The starting design was a 124-residue nanobody with no settled position on its target, a DUF7848 domain-containing protein from Streptomyces. All structures and binding effects here were computed, and none was measured.

Target: MKATTVLRHVSWTIGPDPDRDPPAMCAACKDCGEKSSVTTDRKDSDMWALEHAGRTGHRRYDEIVSVGLYARPADEELR

Starting nanobody, numbered sequentially: QVQLVESGGGLVQAGGSLRLSCAASERISSFFAIGWFRQAPGKEREFVAAIIIDFDVTDYADSVKGRFTISRDNNKNTISLQMNSLKPEDTAVYYCAASKRRVGVGAPENYKHWGQGTQVTVSS

Predicted starting complex, target first:
């Protein structure tokens, strides 16, 4: 007779980091690779992209965003 | 406790170069931003340069663009500031600073961790 070991599956959840730093972002031009300064106010990176487009004629941009996430076992209280 | 230790300051003639280093007691990847501020006597601390780790972006004060280059060395767990074409107005105490928070990188009040500073003096 063989003993069988069963690994328990622990449920996890993920959500916003309780420290609640705002997202940070920058704009990146897809035509030349230039990036805006990093900001926590989207209007800043949007304005940079508009000014860049007016100066260069470049029209395609990515937004790069950093957000904090916090993973915890599902039965652990969020602080 | 995060510790930041600067080195490489000194006296140099105008037009010369210096390289500053900052060693961190934690992995540099644990910070959102790490960089340099400077303070001349009687003046406010001002932003010089930073690496925003999450974005792999460098940012510079207008007054140093084209002359200063910030870089990092993950193997040595250091950042460096290469300062070229130095001017007497670059004379200051240079501070390494780091933040774990997602904040604007140009304001000194947004940084929680600071080194003790290293003096850079540029003679005319």
């Amino acid at each position: 007779m063989k003993a069988t070991t069963v690994l328990r599956h622990v449920s996890w959840t993920i959500g916003p980091d309780p420290d609640r730093d705002p997202p940070a972002m920058c704009a990146a031009c897809k035509d030349c690779g230039e990036k805006s300064s990093v900001t926590t106010d989207r209007k800043d990176s949007d304005m940079w992209a508009l000014e860049h487009a007016g100066r260069t004629g470049h029209r395609r941009y990515d937004e790069i965003v950093s957000v904090g996430l916090y993973a915890r076992p599902a039965d652990e209280e969020l602080r | 406790q995060v510790q930041l230790v600067e080195s490489g300051g000194g006296l140099v003639q105008a037009g010369g170069s210096l390289r500053l280093s900052c060693a961190a007691s934690e992995r540099i990847s644990s910070f959102f931003a790490i960089g340099w501020f400077r303070q001349a006597p009687g003046k406010e601390r001002e932003f010089v340069a930073a690496i925003i780790i999450d974005f792999d972006v460098t940012d510079y004060a207008d007054s140093v663009k084209g002359r200063f280059t910030i870089s990092r060395d993950n193997n040595k767990n250091t950042i460096s500031l290469q300062m070229n074409s130095l001017k007497p107005e670059d004379t200051a105490v240079y501070y390494c600073a780091a933040s774990k928070r997602r904040v604007g990188v140009g304001a000194p009040e947004n940084y929680k961790h600071w080194g003790q500073g290293t003096q850079v003096t540029v003679s005319s």

Each trial was compared with the parent, the best design up to that point. Mutations always refer to the binder.

The first trial, R101L, replaced a CDR3 arginine that had no reliable contacts. It was predicted to reduce affinity. The binder remained unplaced, leaving no interface to explain why.

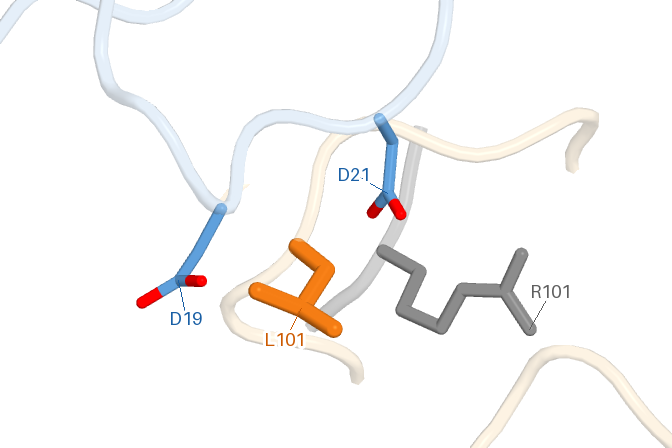
R101L near target Asp19 and Asp21, with the old side chain gray, the new one orange and the target's residues blue. In every panel, a dashed line is a polar contact in that particular model; the discussion ignores those that don't recur across predictions.

R102D reversed the charge of the neighboring arginine, also without a known partner. It disfavored predicted binding and produced no credible pose.

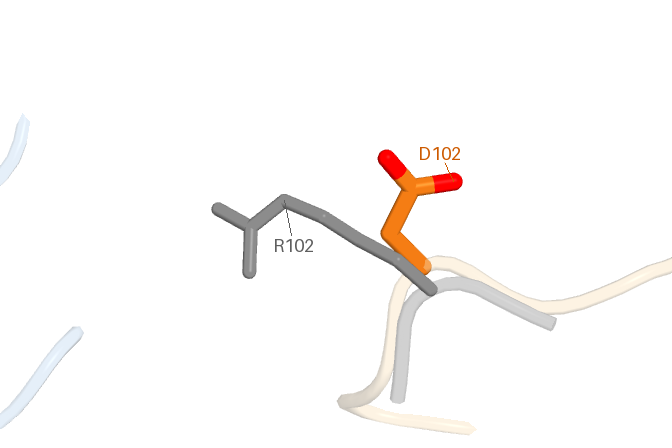
R102D, with the old binder overlaid on the new pose and no target residue close enough to draw.

D54N in CDR2 and R101F in CDR3 each removed a charge with no established contacts. Modelled engagement waned, and the binder's position stayed uncertain.

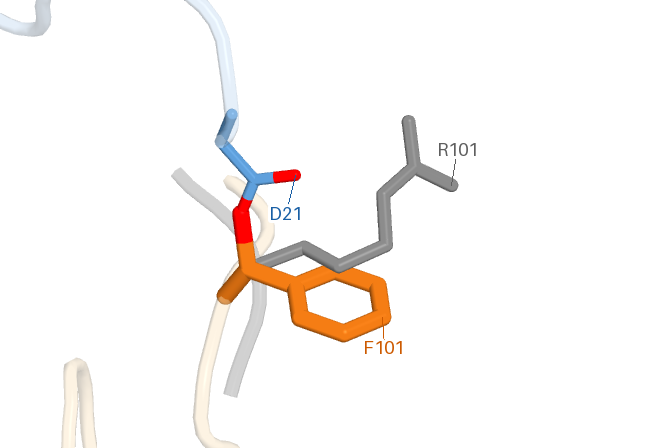
R101F near target Asp21.

R101L with V103F made CDR3 more hydrophobic at two still unplaced positions. The result was a predicted loss of binding, again with no dependable structure to interpret.

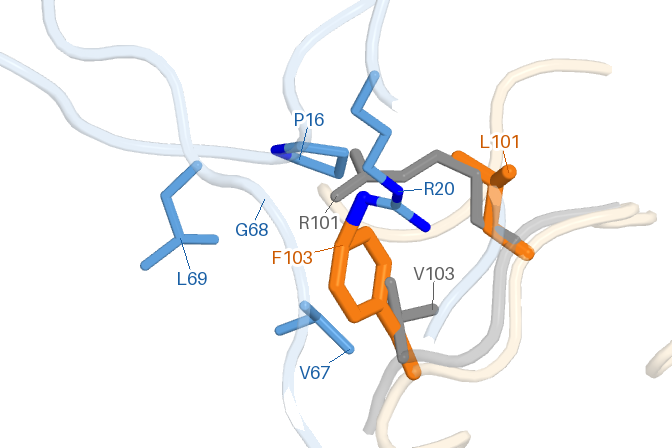
R101L and V103F near target Pro16, Arg20 and Val67 to Leu69, with the old binder overlaid on the new pose.

I52N in CDR2 and V103T in CDR3 swapped hydrophobic residues of unknown placement for polar ones. The pair was predicted to enhance affinity and became the parent. A defined pose emerged, with Asn52 resting against the target's Val38 and Thr103 grazing Val38 and Thr40. This trial could not divide the credit between them.

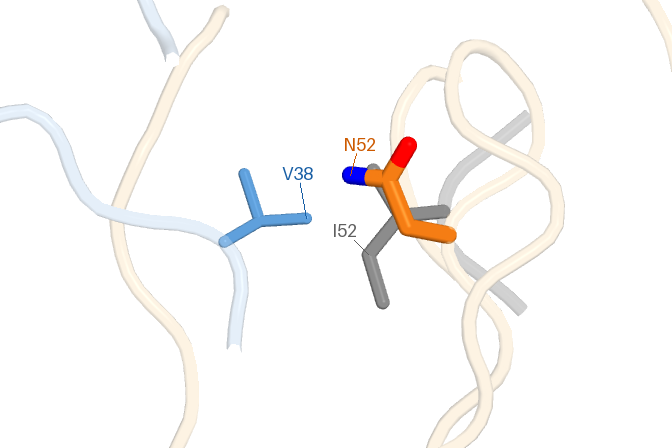
I52N beside target Val38.

Next came F32L and D59Q. In CDR1, Phe32 lay against the target's Ala24 and Val38, while Asp59 in CDR2 hydrogen-bonded to its Ser37. The pair disfavored predicted binding. Leu32 only brushed target Arg20, Gln59 lost the hydrogen bond, and the binder's Arg102 ended up near the like charge of Arg20. Any of these could have outweighed a new salt bridge from binder Asp54 to Arg20.

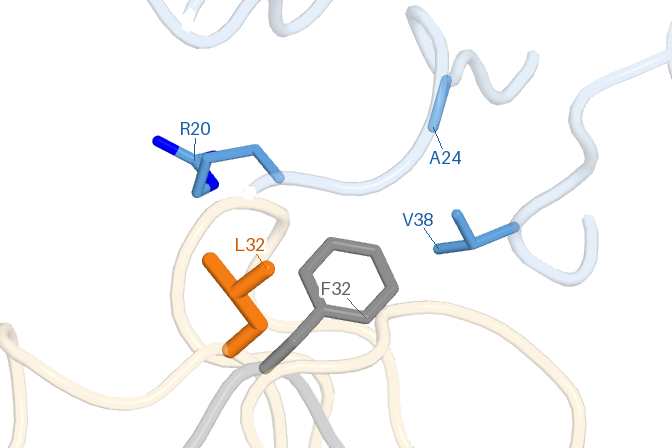
F32L with target Arg20, Ala24 and Val38.

D54I replaced an aspartate that hydrogen-bonded to the target's Ser66. Modelled engagement intensified, and the mutation was carried forward. Ile54 hardly reached Ser66, so the contacts do not explain the gain. Possibly the hydrogen bond had not repaid the cost of drawing a charge partly out of water.

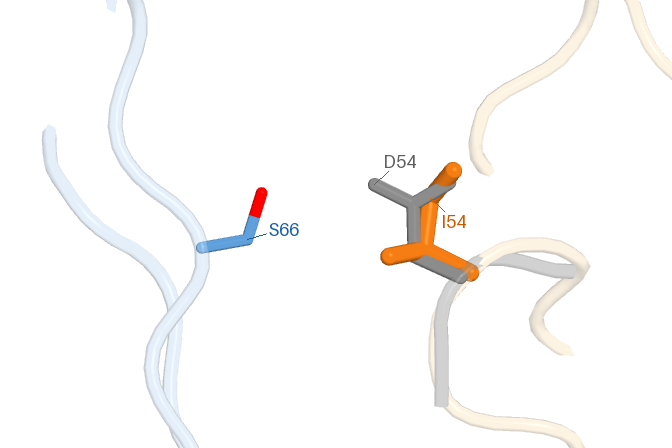
D54I beside target Ser66.

R102L and G104D both altered CDR3. Arg102 formed a salt bridge with the target's Asp21, hydrogen-bonded to the Pro22 backbone, and lay along Asp21 to Ala24, Ser66 and Val67. Gly104 skimmed Val38 and Thr40. The result was a predicted loss of binding. Leu102 touched only Asp21 and Thr40, and Asp104 found no stable partner. Trading a positive charge for a negative one probably suited this acidic target loop poorly.

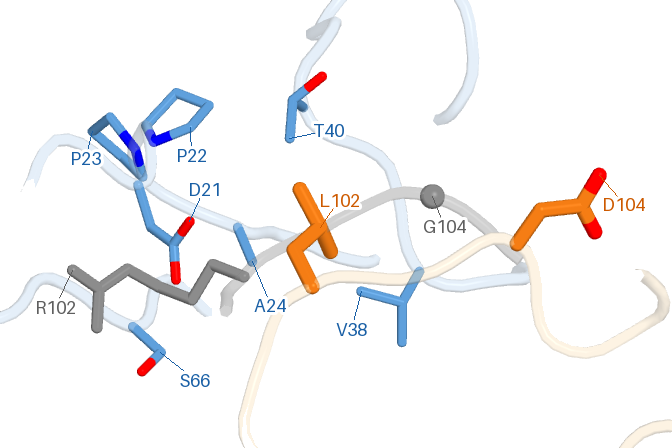
R102L and G104D with target Asp21 to Ala24, Val38, Thr40 and Ser66.

I54Y and G104Y put large rings at two lightly engaged positions, one by the target's Ser66 and the other by Val38 and Thr40. They were predicted to reduce affinity sharply. The pose was no longer reliable, perhaps because of crowding or because CDR3 needed glycine's flexibility.

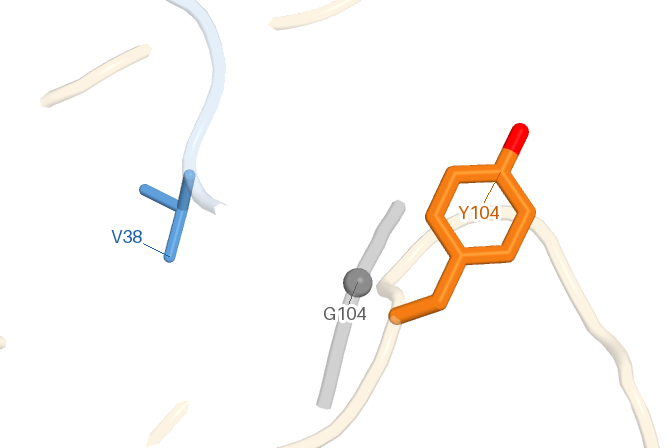
G104Y near target Val38.

I54S and F55S shrank adjacent CDR2 residues. Ile54 just reached the target's Ser66, while Phe55 nestled against Val38 and the strand residues Ala24 to Cys26 and Ile64 to Ser66, its backbone hydrogen-bonding to Lys35. The pair strongly disfavored predicted binding, and the binder lost its defined position. Serine probably could not cover that largely hydrophobic patch, though Phe55 was not changed alone.

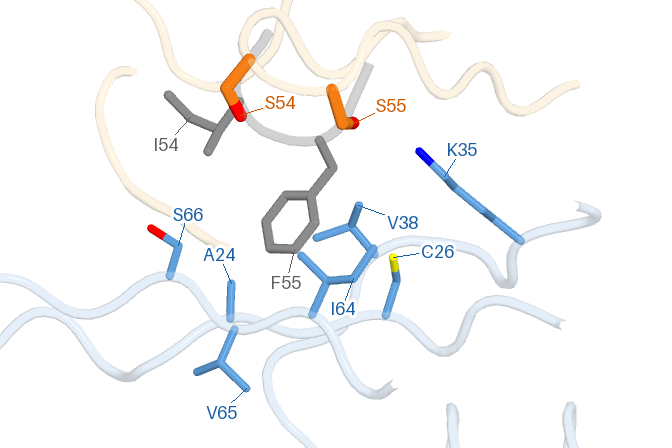
F55S and I54S overlaid on the parent's pose, with target Ala24, Cys26, Lys35, Val38 and Ile64 to Ser66.

I54F and F55Y enlarged the same residues, adding a ring by the target's Ser66 and a hydroxyl in the hydrophobic patch. Modelled engagement waned steeply. Phe54 made only glancing contact. Tyr55 hydrogen-bonded to target Ser66 and the backbones of Ala24, Ile64 and Ser66, but packed less extensively. Buried hydrogen bonds may not make up for lost water and a poorer fit.

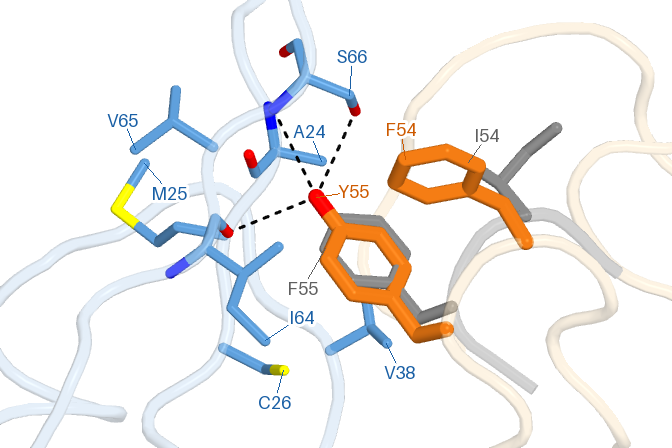
F55Y and I54F with target Ala24 to Cys26, Val38 and Ile64 to Ser66.

F55Y was then paired with D59S, altering both the ring in the patch and the aspartate bonded to the target's Ser37. The result was a large predicted loss of binding, with no trustworthy pose. Two steep drops involving Tyr55 cast suspicion on its hydroxyl without isolating it.

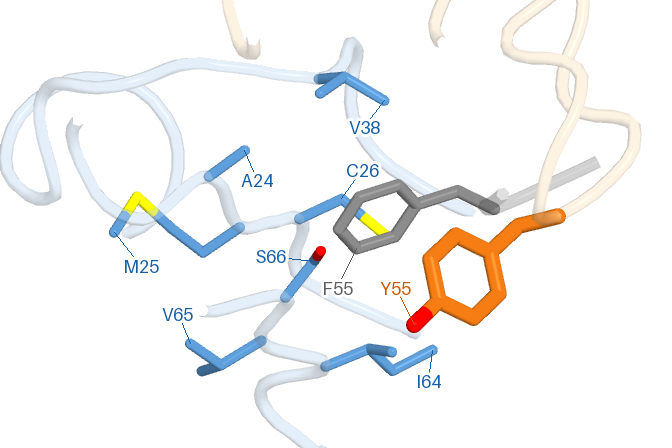
F55Y overlaid on the parent's pose, with target Ala24 to Cys26, Val38 and Ile64 to Ser66.

V105I and Y111F were small changes in CDR3. Val105 grazed the target's Ser37 and Val38, and Tyr111 had no lasting contact. The pair was predicted to enhance affinity and became the parent. Ile105 settled against Val38 and Thr39, while Phe111 stayed clear of the target. Elsewhere, binder Val57 gained contact with Val38 as Phe32 lost it, and Arg102 switched its salt bridge from target Asp21 to Asp19. Isoleucine's extra carbon plausibly filled a gap, though Phe111 may have helped indirectly.

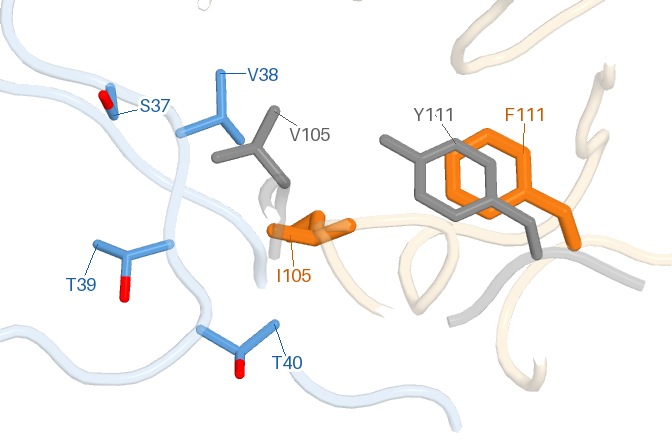
V105I and Y111F with target Ser37 to Thr40.

F55W enlarged the ring in the hydrophobic patch, and R101G removed an arginine that formed salt bridges with the target's Asp19 and Asp21. Together they strongly disfavored predicted binding. Trp55 kept much of the packing but lost Ala24 and the backbone bond to Lys35, while Gly101 scarcely met Asp21. An oversized ring and the missing charge were both plausible causes.

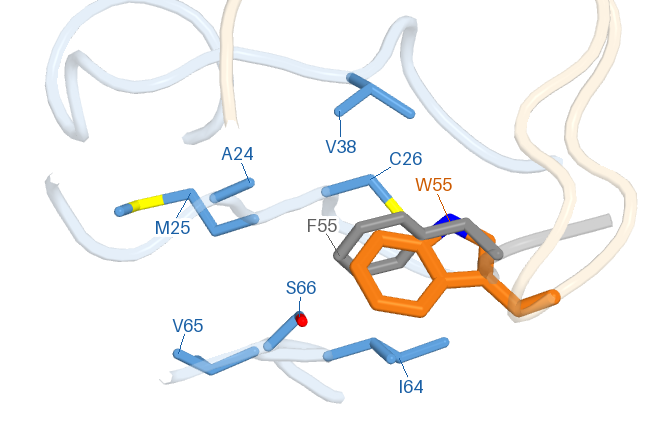
F55W with target Ala24 to Cys26, Val38 and Ile64 to Ser66.

N52S and F55L trimmed the asparagine on the target's Val38 and the ring spanning its strands. Modelled engagement waned. Ser52 made only faint contact with Val38, and Leu55 kept the Lys35 bond but no longer reached Cys26, Val65 or Ser66. The smaller side chains probably left the surface underfilled.

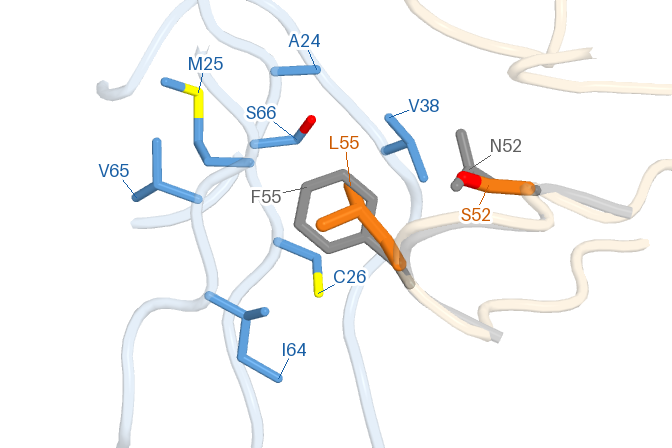
F55L and N52S with target Ala24 to Cys26, Val38 and Ile64 to Ser66.

N52I restored the original isoleucine in place of the asparagine on the target's Val38. The result was a predicted loss of binding. Ile52 also lay against Val38, so that contact does not explain the difference. The effect may have been indirect, since binder Arg102 shifted its salt bridge back to target Asp21 and Thr103 lost contact with that residue.

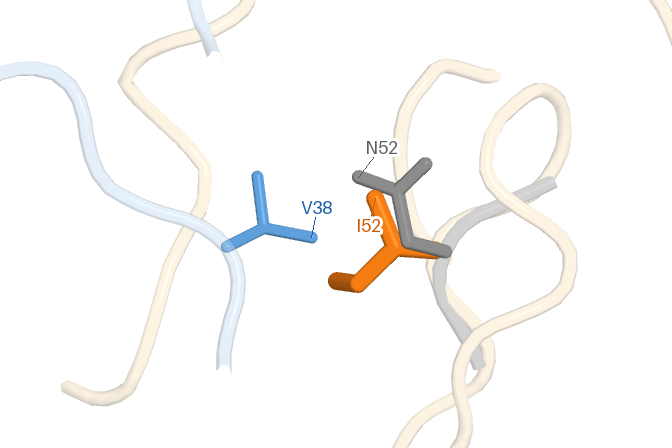
N52I beside target Val38.

I54W and I105P replaced the isoleucine at the edge of the target's Ser66 and the one against Val38 and Thr39. They were predicted to reduce affinity sharply. Trp54 leaned on Ser66, but Pro105 lost Thr39 and only brushed Val38. Binder Arg102 also rearranged, giving up its hydrogen bonds to the backbones of Asp21 and Pro22. Proline's rigidity may have reshaped CDR3, although the tryptophan could share the blame.

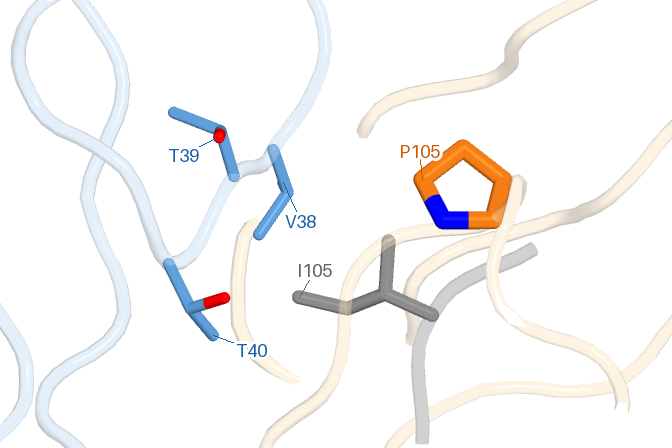
I105P with target Val38 to Thr40.

The best design overall carried I52N, D54I, V103T, V105I and Y111F. It was predicted to bind far better than the start, with moderate confidence in its interface.

Final nanobody: QVQLVESGGGLVQAGGSLRLSCAASERISSFFAIGWFRQAPGKEREFVAAINIIFDVTDYADSVKGRFTISRDNNKNTISLQMNSLKPEDTAVYYCAASKRRTGIGAPENFKHWGQGTQVTVSS

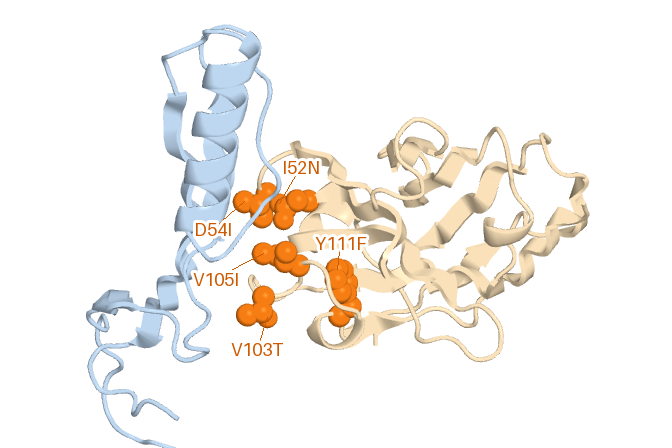
The final complex, with the target pale blue, the binder pale orange and the side chains that differ from the start as orange spheres.

The predictions favor a binder that covers the target's hydrophobic strand patch and brings positive charge to its acidic loop. Phe55 fills the patch, and Arg101 and Arg102 meet the target's Asp19 and Asp21, with Thr103 against Asp21 and Pro22. Around target Val38, the favored binder residues are a polar Asn52 and the aliphatic Val57 and Ile105. Phe32 covers target Ala24, and Asp59 supplies a hydrogen bond to Ser37. At binder position 54, isoleucine is preferred to aspartate.

The predictions argue against removing either arginine or replacing Phe55 with something smaller, larger or more polar. They also discourage aromatic rings at 54, aspartate or tyrosine in place of Gly104, and proline at 105. Most of these warnings come from paired mutations, so they are firmer for the combinations than for any single residue.